# Reshaping a minibinder against a DUF424 family protein

A glutamine stood out in the binding site, a polar side chain just ahead of a run of valines in the target's C-terminal strand. The target was a DUF424 family protein from a Candidatus Woesearchaeota archaeon, and the binder was an 89-residue minibinder.

Target sequence: MFYYKIHESHAGYLIAACDKSICGKTLKSKGLEFHVNPRFYKDKTASPTQMKKLLQIASSANLIGKDVVQLAVDLGLIDKENVIKIQGIPHAQVVVVQL

Starting binder: GKIRVHFNLISQQKFKKEIKKSLSKEELEELDKIFKKYDPSDPFFSYHLLIKYALSNIPFGEDDPLSEEIKKKIREAIKNSGGFKIEEI

Co-folded model of the target and the binder:
Amino acid sequence: MFYYKIHESHAGYLIAACDKSICGKTLKSKGLEFHVNPRFYKDKTASPTQMKKLLQIASSANLIGKDVVQLAVDLGLIDKENVIKIQGIPHAQVVVVQL
Amino acid sequence: GKIRVHFNLISQQKFKKEIKKSLSKEELEELDKIFKKYDPSDPFFSYHLLIKYALSNIPFGEDDPLSEEIKKKIREAIKNSGGFKIEEI
Repeated sequence: MFYYKIHESHAGYLIAACDKSICGKTLKSKGLEFHVNPRFYKDKTASPTQMKKLLQIASSANLIGKDVVQLAVDLGLIDKENVIKIQGIPHAQVVVVQL
Repeated sequence: GKIRVHFNLISQQKFKKEIKKSLSKEELEELDKIFKKYDPSDPFFSYHLLIKYALSNIPFGEDDPLSEEIKKKIREAIKNSGGFKIEEI
């Protein structure tokens, strides 16, 4: 299960999504600190099936968590070579741009 | 066509370093004001907007907060940072 929040603008919208279990935590690694901020990630919940649909229609994504990042990799939205780990937790971002 | 731009927290740190070389203090303050207007209080959203406005060929008209001069500097900073992967889709 996941938390997510939609952030809208004139340029499209961003889905911020995280694994439910890590929301509100601050993750620390050498040279990196990442707060899984509920204000940014927590608005609604989603099942894996619902999250797949949301990720496919969003023009941008900011993802933190083992399960949500793996889901996006499986969908081909995130290249696993661009995933970093913060305290062992996967993180990746993507934006689609019209040329 | 479309591109997919992949990035992460490390990319953002590298980009910050590059953009500070290119923009004046006044231009950086203006960017901060503009994106705080559109960012619902989180800097992660600002990076997505910067990338969309700077790399898109779609005209945003009056809703576009960035001049072409600033967009060129942002595009160069993205390229020079080395932290972003661009995928054609």

All structures were modelled and all binding effects predicted from them, with nothing measured.

That glutamine was target Q93. At the start, the binder's first strand paired with the target backbone from Q93 to L99. Its first helix lay against target L32 and I84, and its third helix crossed target F40, L14 and V95. Each step applied one or more mutations to the parent, the best design up to that point.

## The paired strand and its surroundings

Step 1 changed the binder from G to W at position 1, R to A at position 4 and N to Y at position 8. In the first strand, G1 had made backbone hydrogen bonds with target Q98 and L99, while R4 had bonded to the target G76 backbone and rested on L77 and V94. In the following loop, N8 had bonded to the target N82 backbone and touched I84. With these mutations in place, predicted binding fell sharply.

W1 kept only the bond to target L99, A4 merely grazed the target valines, and Y8 touched target I84 without the N82 bond. Lost hydrogen bonds probably contributed, though no single mutation could be blamed.

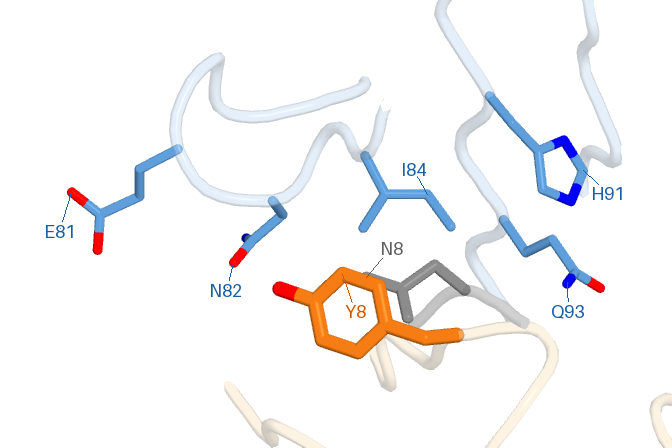
N to Y at binder position 8 near target N82 and I84, with the old side chain gray, the new one orange and target residues blue. Each close-up shows one of several predicted models, with close polar atoms joined by dashes; the text follows the consensus of the predictions, so the two can differ.

Step 2 changed I to K at position 58, a loop residue that had leaned on target Q98. Once lysine was in the sequence, predicted affinity was essentially unchanged. K58 found no lasting partner, suggesting that the original contact was worth little. The parent was retained.

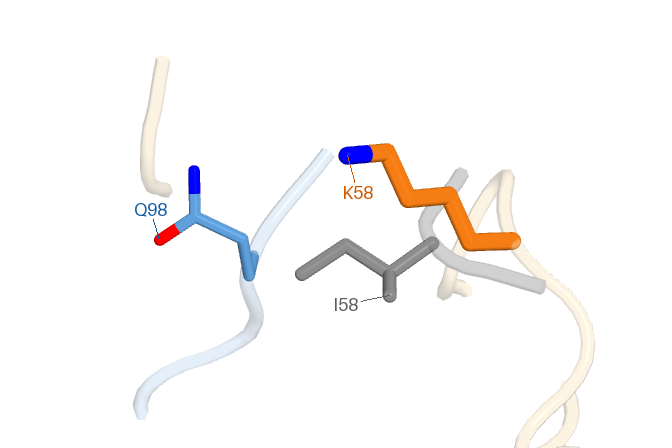
I to K at binder position 58, beside target Q98.

Step 3 combined V to I at position 5, N to R at position 8 and F to K at position 44. V5 had paired with and packed against target V95, N8 had bonded to the target N82 backbone, and F44 in the third helix had touched target F34 and F40. In this variant, the binder's modelled hold on the target was much weaker.

I5 kept the pairing but lost the packing, R8 bonded to the target E81 backbone instead, and K44 still lay against both target rings. Poorer strand packing, the displaced bond or a charge among aromatics could each have been costly.

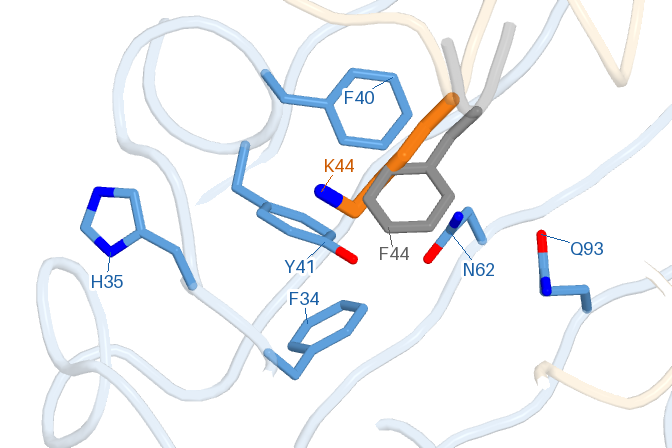
F to K at binder position 44, with target F34, H35 and F40.

Step 4 made only N to F at position 8, removing the amide that had bonded to the target N82 backbone. Relative to the parent, computed affinity was greatly lowered. F8 packed against target N82 and I84, while binder H6 lost contact with target I78 and D79. A bulky ring apparently could not replace the hydrogen bond and may have shifted its neighbours.

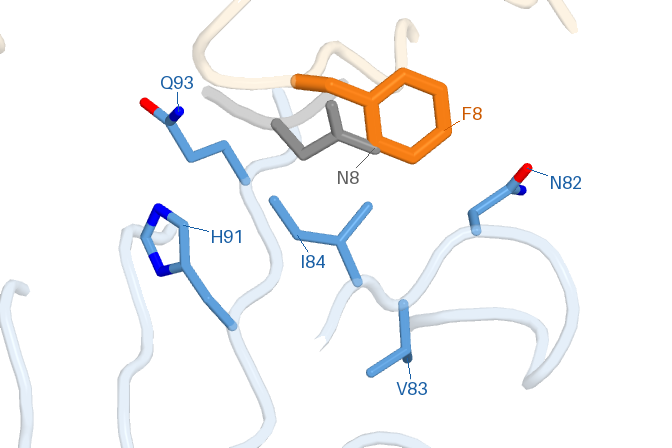
N to F at binder position 8, with target N82, V83 and I84.

Step 5 brought F to M at position 7, F to L at position 44 and L to F at position 49. F7 in the strand had touched target Q93 and V94. In the third helix, F44 had touched target F34 and F40, and L49 target S9. For this combination, the predicted binding verdict was unfavorable.

M7 stayed paired and touched target Q93 and V95, L44 kept only target F34, and F49 remained on target S9. Losing the rings at positions 7 and 44 was a plausible cause, but the effects were not separated.

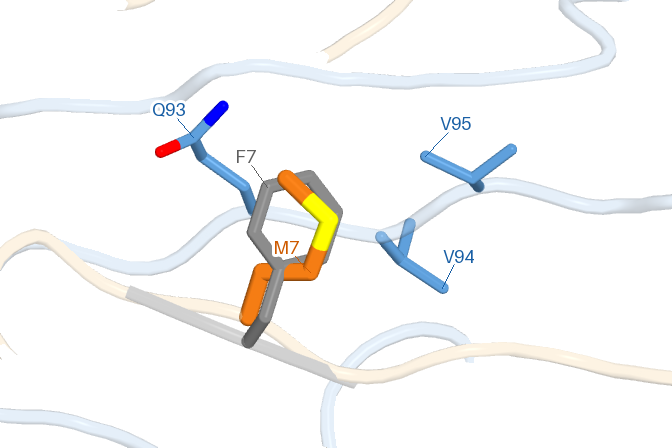
F to M at binder position 7, with target Q93, V94 and V95.

Step 6 changed V to E at position 5, where valine had met target V95 through both pairing and packing. With glutamate in place, predicted binding dropped steeply. The complex could not be modelled reliably, so there were no new contacts to read. A charge facing the valine-rich target strand would probably have shed water without gaining a partner.

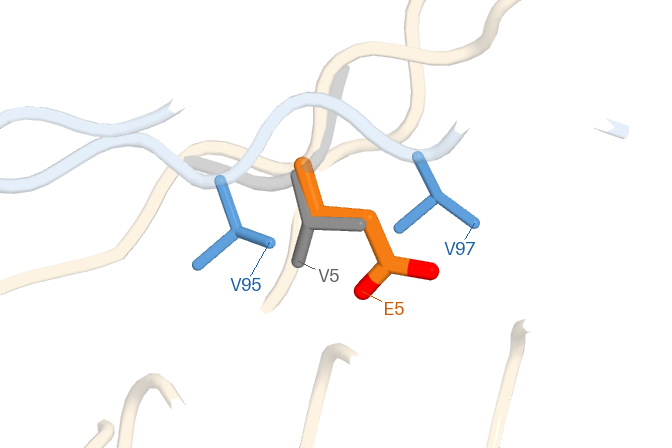
V to E at binder position 5, with target V95 and V97.

Step 7 joined F to N at position 7, P to N at position 40 and F to A at position 45. F7 had rested on target Q93 and V94, loop residue P40 had just brushed target R39, and F45 in the third helix had covered target H7 and L14. Once these were in the sequence, expected affinity was lower.

N7 stayed paired and added a hydrogen bond to target Q93, N40 had no stable contact, and A45 touched target F40 instead. The added bond seemingly did not repay the lost aromatic surface.

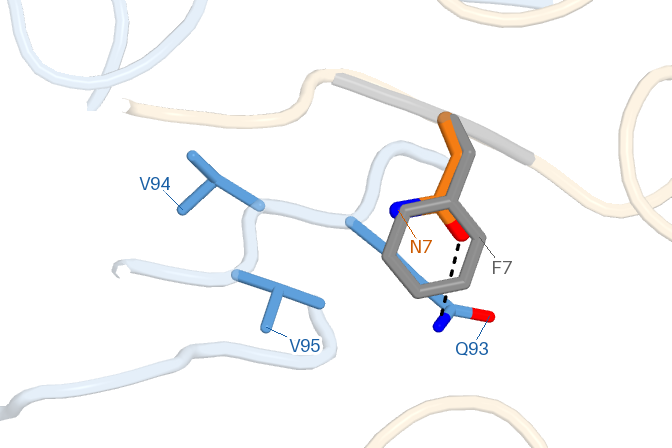
F to N at binder position 7, with target Q93, V94 and V95.

Step 8 changed N to L at position 8, where asparagine had bonded to target N82 and touched I84. In the leucine variant, the predicted hold was weaker. L8 packed against target N82, V83 and I84 without a hydrogen bond. Leucine, close to asparagine in size, cost less than phenylalanine had, suggesting that both the bond and a compact shape mattered.

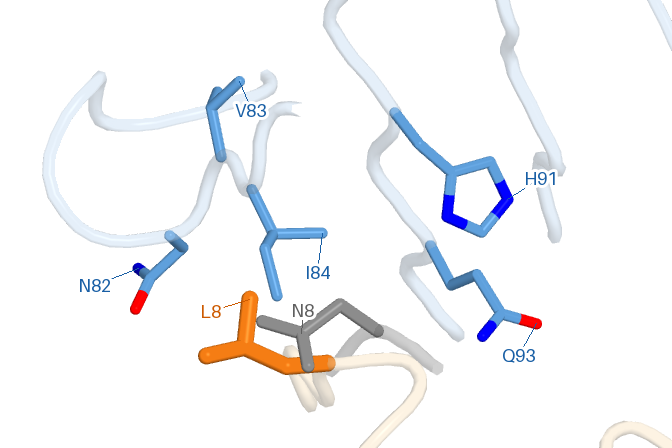
N to L at binder position 8, with target N82, V83 and I84.

## The third helix and the loop beyond it

Step 9 changed L to R at position 55, a helix residue that had only skimmed target V97 and L99. Relative to the parent, modelled affinity was lowered. R55 lay against target V97, but binder N57 lost its contact with target L99. This nonpolar end of the target may have been a poor setting for a charge.

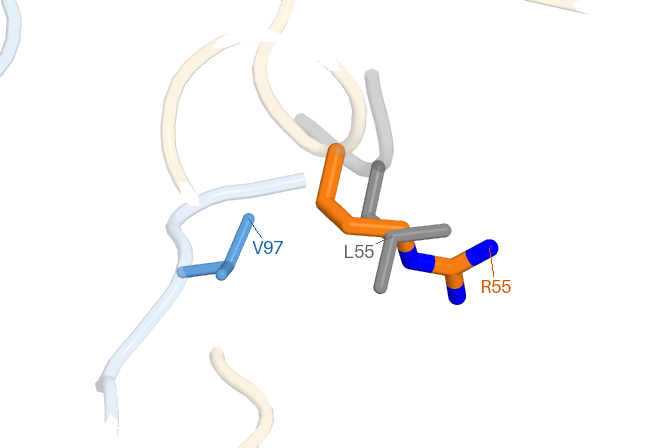
L to R at binder position 55, beside target V97.

Step 10 changed H to F at position 48. The histidine had packed against target L14 and S60 and hydrogen-bonded to S60 and Q93. For this mutation, the predicted binding verdict was favorable, and the variant became the parent.

F48 gave up those bonds and spread across target G12, Y13, L14, S60 and V95. A buried polar group's bonds often only replace those it had with water, so a larger, nonpolar ring probably gained more from this pocket.

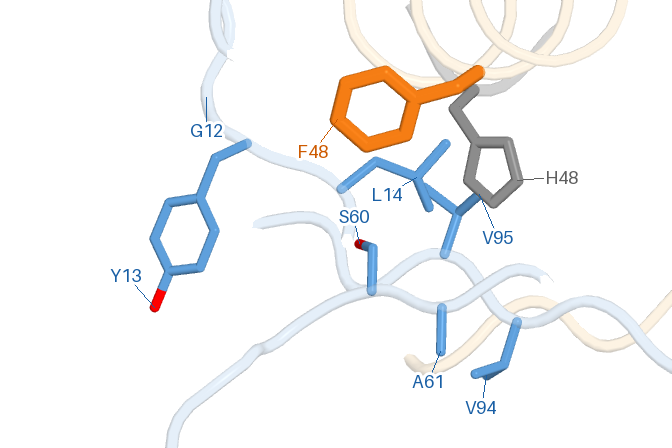
H to F at binder position 48, with target G12, Y13, L14, S60 and V95.

Step 11 changed F to L at position 60, a loop residue that had sat on target A11. With leucine in place, computed binding fell. L60 made no persistent contact, and binder S56 lost its bond to the target Q98 backbone. The ring's longer reach may have helped seat this loop.

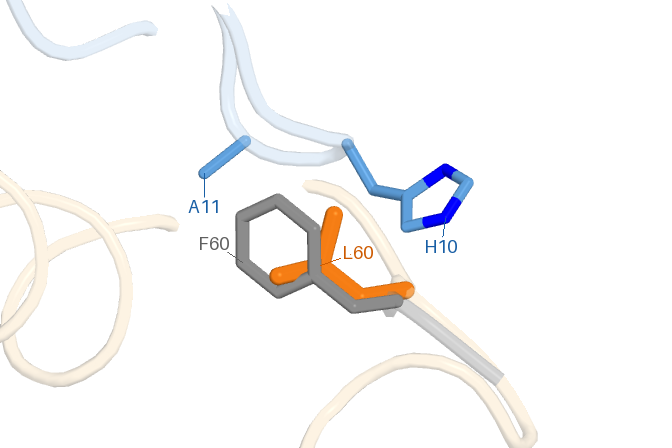
F to L at binder position 60, with target H10 and A11.

## Across the helices and the strand

Step 12 combined I to L at position 3, Q to E at position 12 and F to H at position 48. I3 in the strand had touched target V97 and L99, Q12 in the first helix had bonded to target Q93, and F48 had filled the pocket around target L14. Once these were in the sequence, predicted affinity was lower.

L3 stayed paired but stopped packing against target V97, and E12 kept its bond. H48 regained a bond to target Q93 while losing G12, Y13 and S60. Undoing step 10 was the likeliest cause.

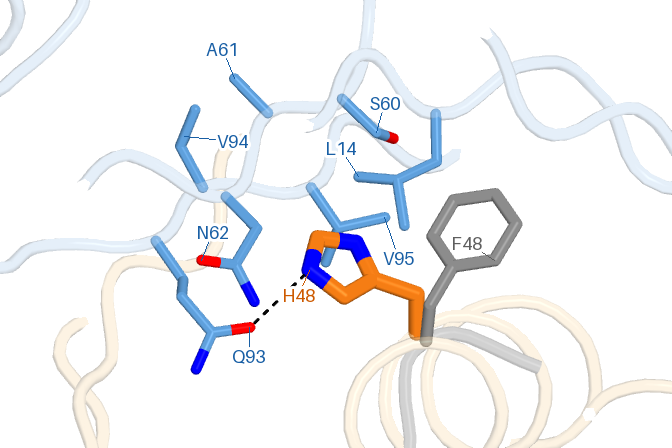
F to H at binder position 48, with target L14, S60, Q93 and V95.

Step 13 made L to A at position 9, Q to E at position 12 and D to G at position 39. In the parent, L9 of the first helix had touched target L32 and F34 and bonded through its backbone to H91. Q12 had bonded to target Q93, and loop residue D39 had formed a salt bridge with target R39. In this variant, the modelled hold was weaker.

A9 preserved the leucine's contacts, E12 scarcely reached target Q93, and G39 lost the salt bridge. The missing polar interactions offered a likely explanation, although neither was isolated.

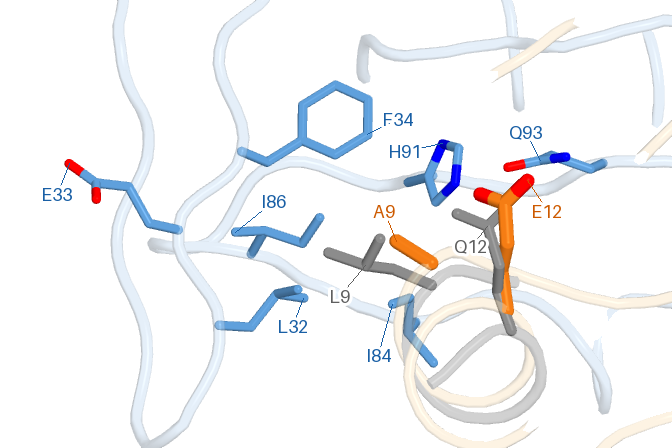
L to A at binder position 9 and Q to E at position 12, with target L32, F34, H91 and Q93.

Step 14 brought I to L at position 10, Q to E at position 12 and F to L at position 60. I10 in the first helix had touched target L32 and I84, Q12 had bonded to target Q93, and F60 had rested on target A11. Relative to the parent, expected affinity was lowered.

L10 and E12 kept the same partners, while L60 traded its packing for a backbone bond to target H10. The position 60 mutation had been unfavorable alone and could have accounted for this result.

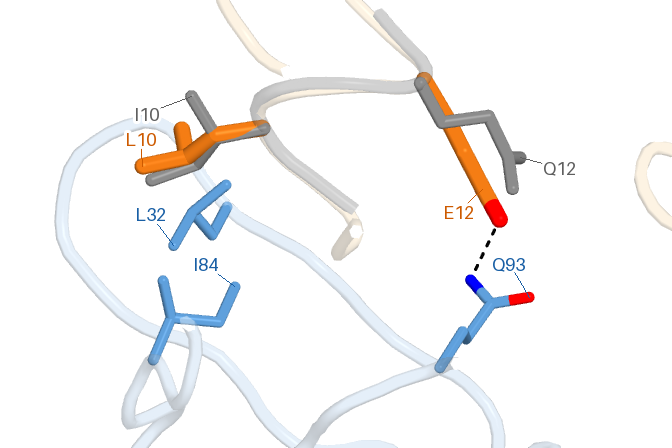
I to L at binder position 10 and Q to E at position 12, with target L32, I84 and Q93.

Step 15 changed G to H at position 1, K to M at position 2 and F to M at position 48. G1 had bonded to target Q98 and L99, K2 had lain along target V96 and Q98, and F48 had occupied the target L14 pocket. Here the predicted binding verdict was strongly unfavorable.

H1 and M2 kept the existing contacts, and H1 added packing against target L99. M48 gained target A61 but lost G12 and Y13. A flexible chain probably filled the pocket less well than a ring. Both variants that replaced G1 had fared very poorly, however, so bulk there also remained suspect.

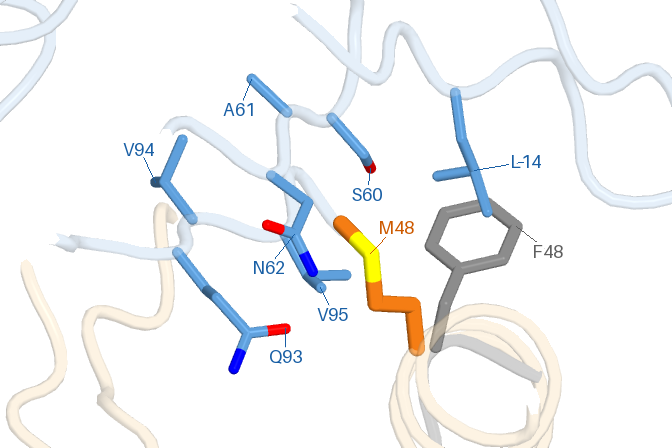
F to M at binder position 48, with target L14, S60, A61 and V95.

## Strand side chains and the rim of the site

Step 16 changed F to S at position 7, whose ring had covered target Q93 and V95 in this parent. With serine in place, predicted binding fell. The backbone pairing survived, but the packing disappeared, and binder Q12 lost its bond to target Q93. Pairing alone appeared to supply only part of this position's value.

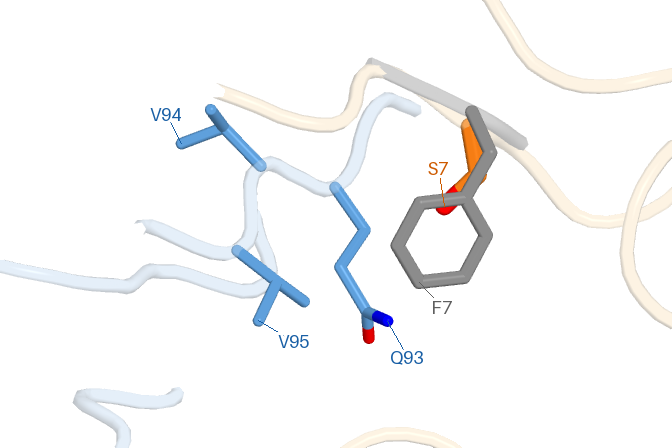
F to S at binder position 7, with target Q93, V94 and V95.

Step 17 made only I to L at position 3, where isoleucine had touched target V97 and L99. Once leucine was in the sequence, computed affinity was about the same, and the parent stayed. L3 remained paired with target V97 but packed only against L99. This tolerance suggested that the loss in step 12 had come from the other mutations.

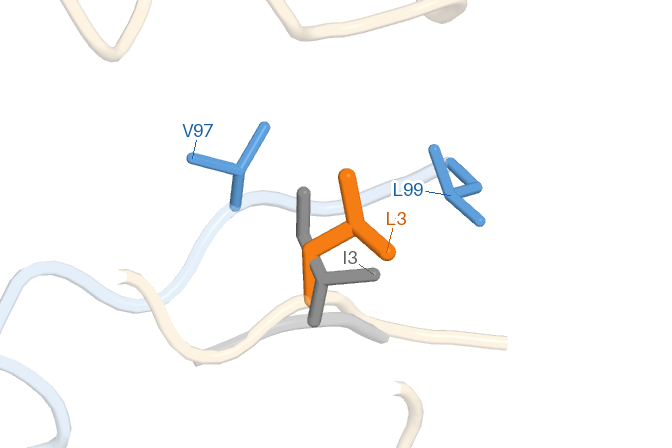
I to L at binder position 3, with target V97 and L99.

Step 18 changed D to F at position 64, a loop residue with no regular target partner. In this variant, the predicted hold was effectively unchanged, and the mutation was not kept. F64 also stayed clear of the target. Binder S56, I58 and F60 lost contacts without evident cost, so lost contacts alone did not fully explain step 11.

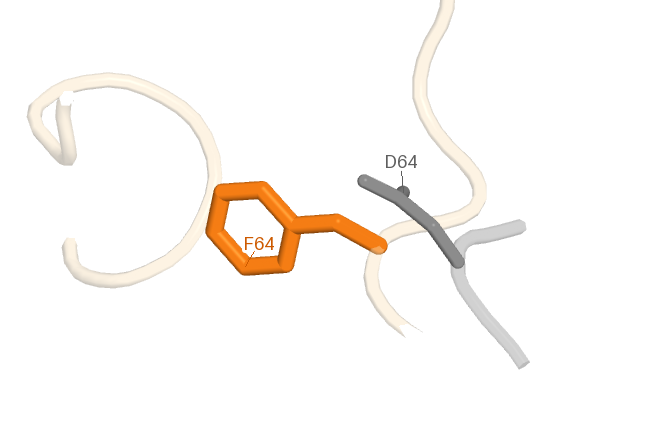
D to F at binder position 64, with no target residue near enough to be drawn.

Step 19 combined H to N at position 6, L to A at position 9 and F to R at position 44. H6 in the strand had touched target I78, D79 and N82. L9 had contacted target L32, F34 and H91, and F44 had lain against target F34, F40, N62 and Q93. Relative to the parent, predicted affinity was raised, and all three mutations were kept.

N6 retained the packing and added hydrogen bonds to the backbone of target L77 and D79, while A9 preserved the leucine's contacts. R44 packed only against target F40 but bonded to the H35 backbone, and binder D42 gained a bond to target N37. The new bonds to the target backbone plausibly drove the gain, though no mutation could take individual credit.

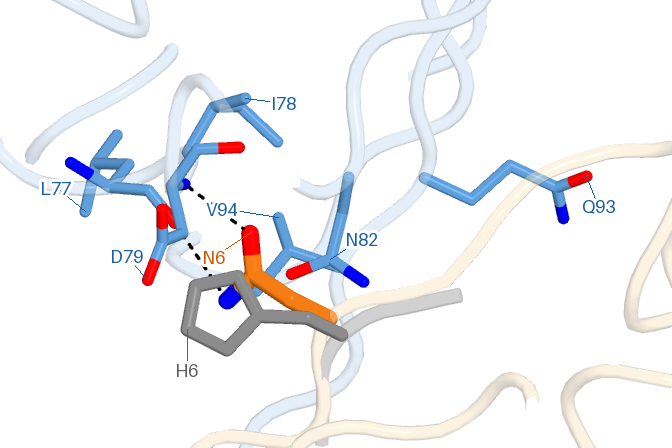
H to N at binder position 6, with target L77, I78, D79 and N82.

## The whole interface

The best design came from step 19 and was predicted to bind far better than the start, with a confidently modelled interface. It carried H to N at position 6, L to A at position 9, F to R at position 44 and H to F at position 48.

Final binder: GKIRVNFNAISQQKFKKEIKKSLSKEELEELDKIFKKYDPSDPRFSYFLLIKYALSNIPFGEDDPLSEEIKKKIREAIKNSGGFKIEEI

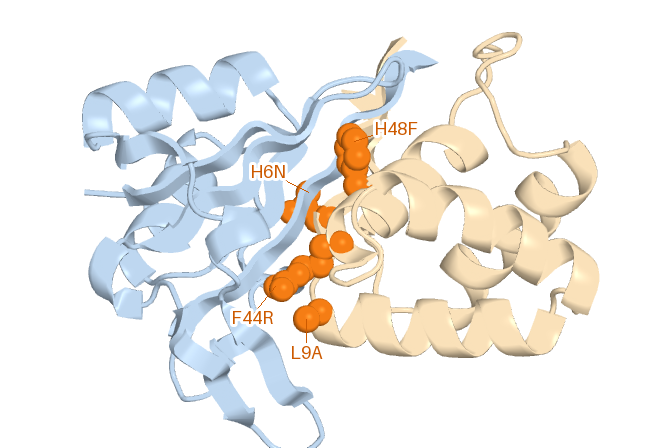
The whole final complex, with the target pale blue, the binder pale orange and side chains that differ from the start as orange spheres.

The predictions favored a binder strand paired along target Q93 to L99, with isoleucine or leucine at position 3, valine at 5 and phenylalanine at 7. They favored asparagine at binder position 8, bonded to the target N82 backbone, and phenylalanine at 48, in the pocket by target L14 and V95. Binder N6, A9 and R44 were favored as a group, with N6 and R44 offering hydrogen bonds to the target backbone. Support for keeping binder G1, R4, Q12, D39 and F45 came only from combined mutations, while positions 58 and 64 tolerated the changes tried.

The predictions disfavored glutamate at binder position 5, arginine at 55, hydrophobic replacements at 8 and loss of the phenyl rings at 7, 48 or 60. Overall, they favored nonpolar side chains over the target's valine-rich strand and neighbouring pocket, and hydrogen-bonding side chains where the target's backbone lay within reach at the rim.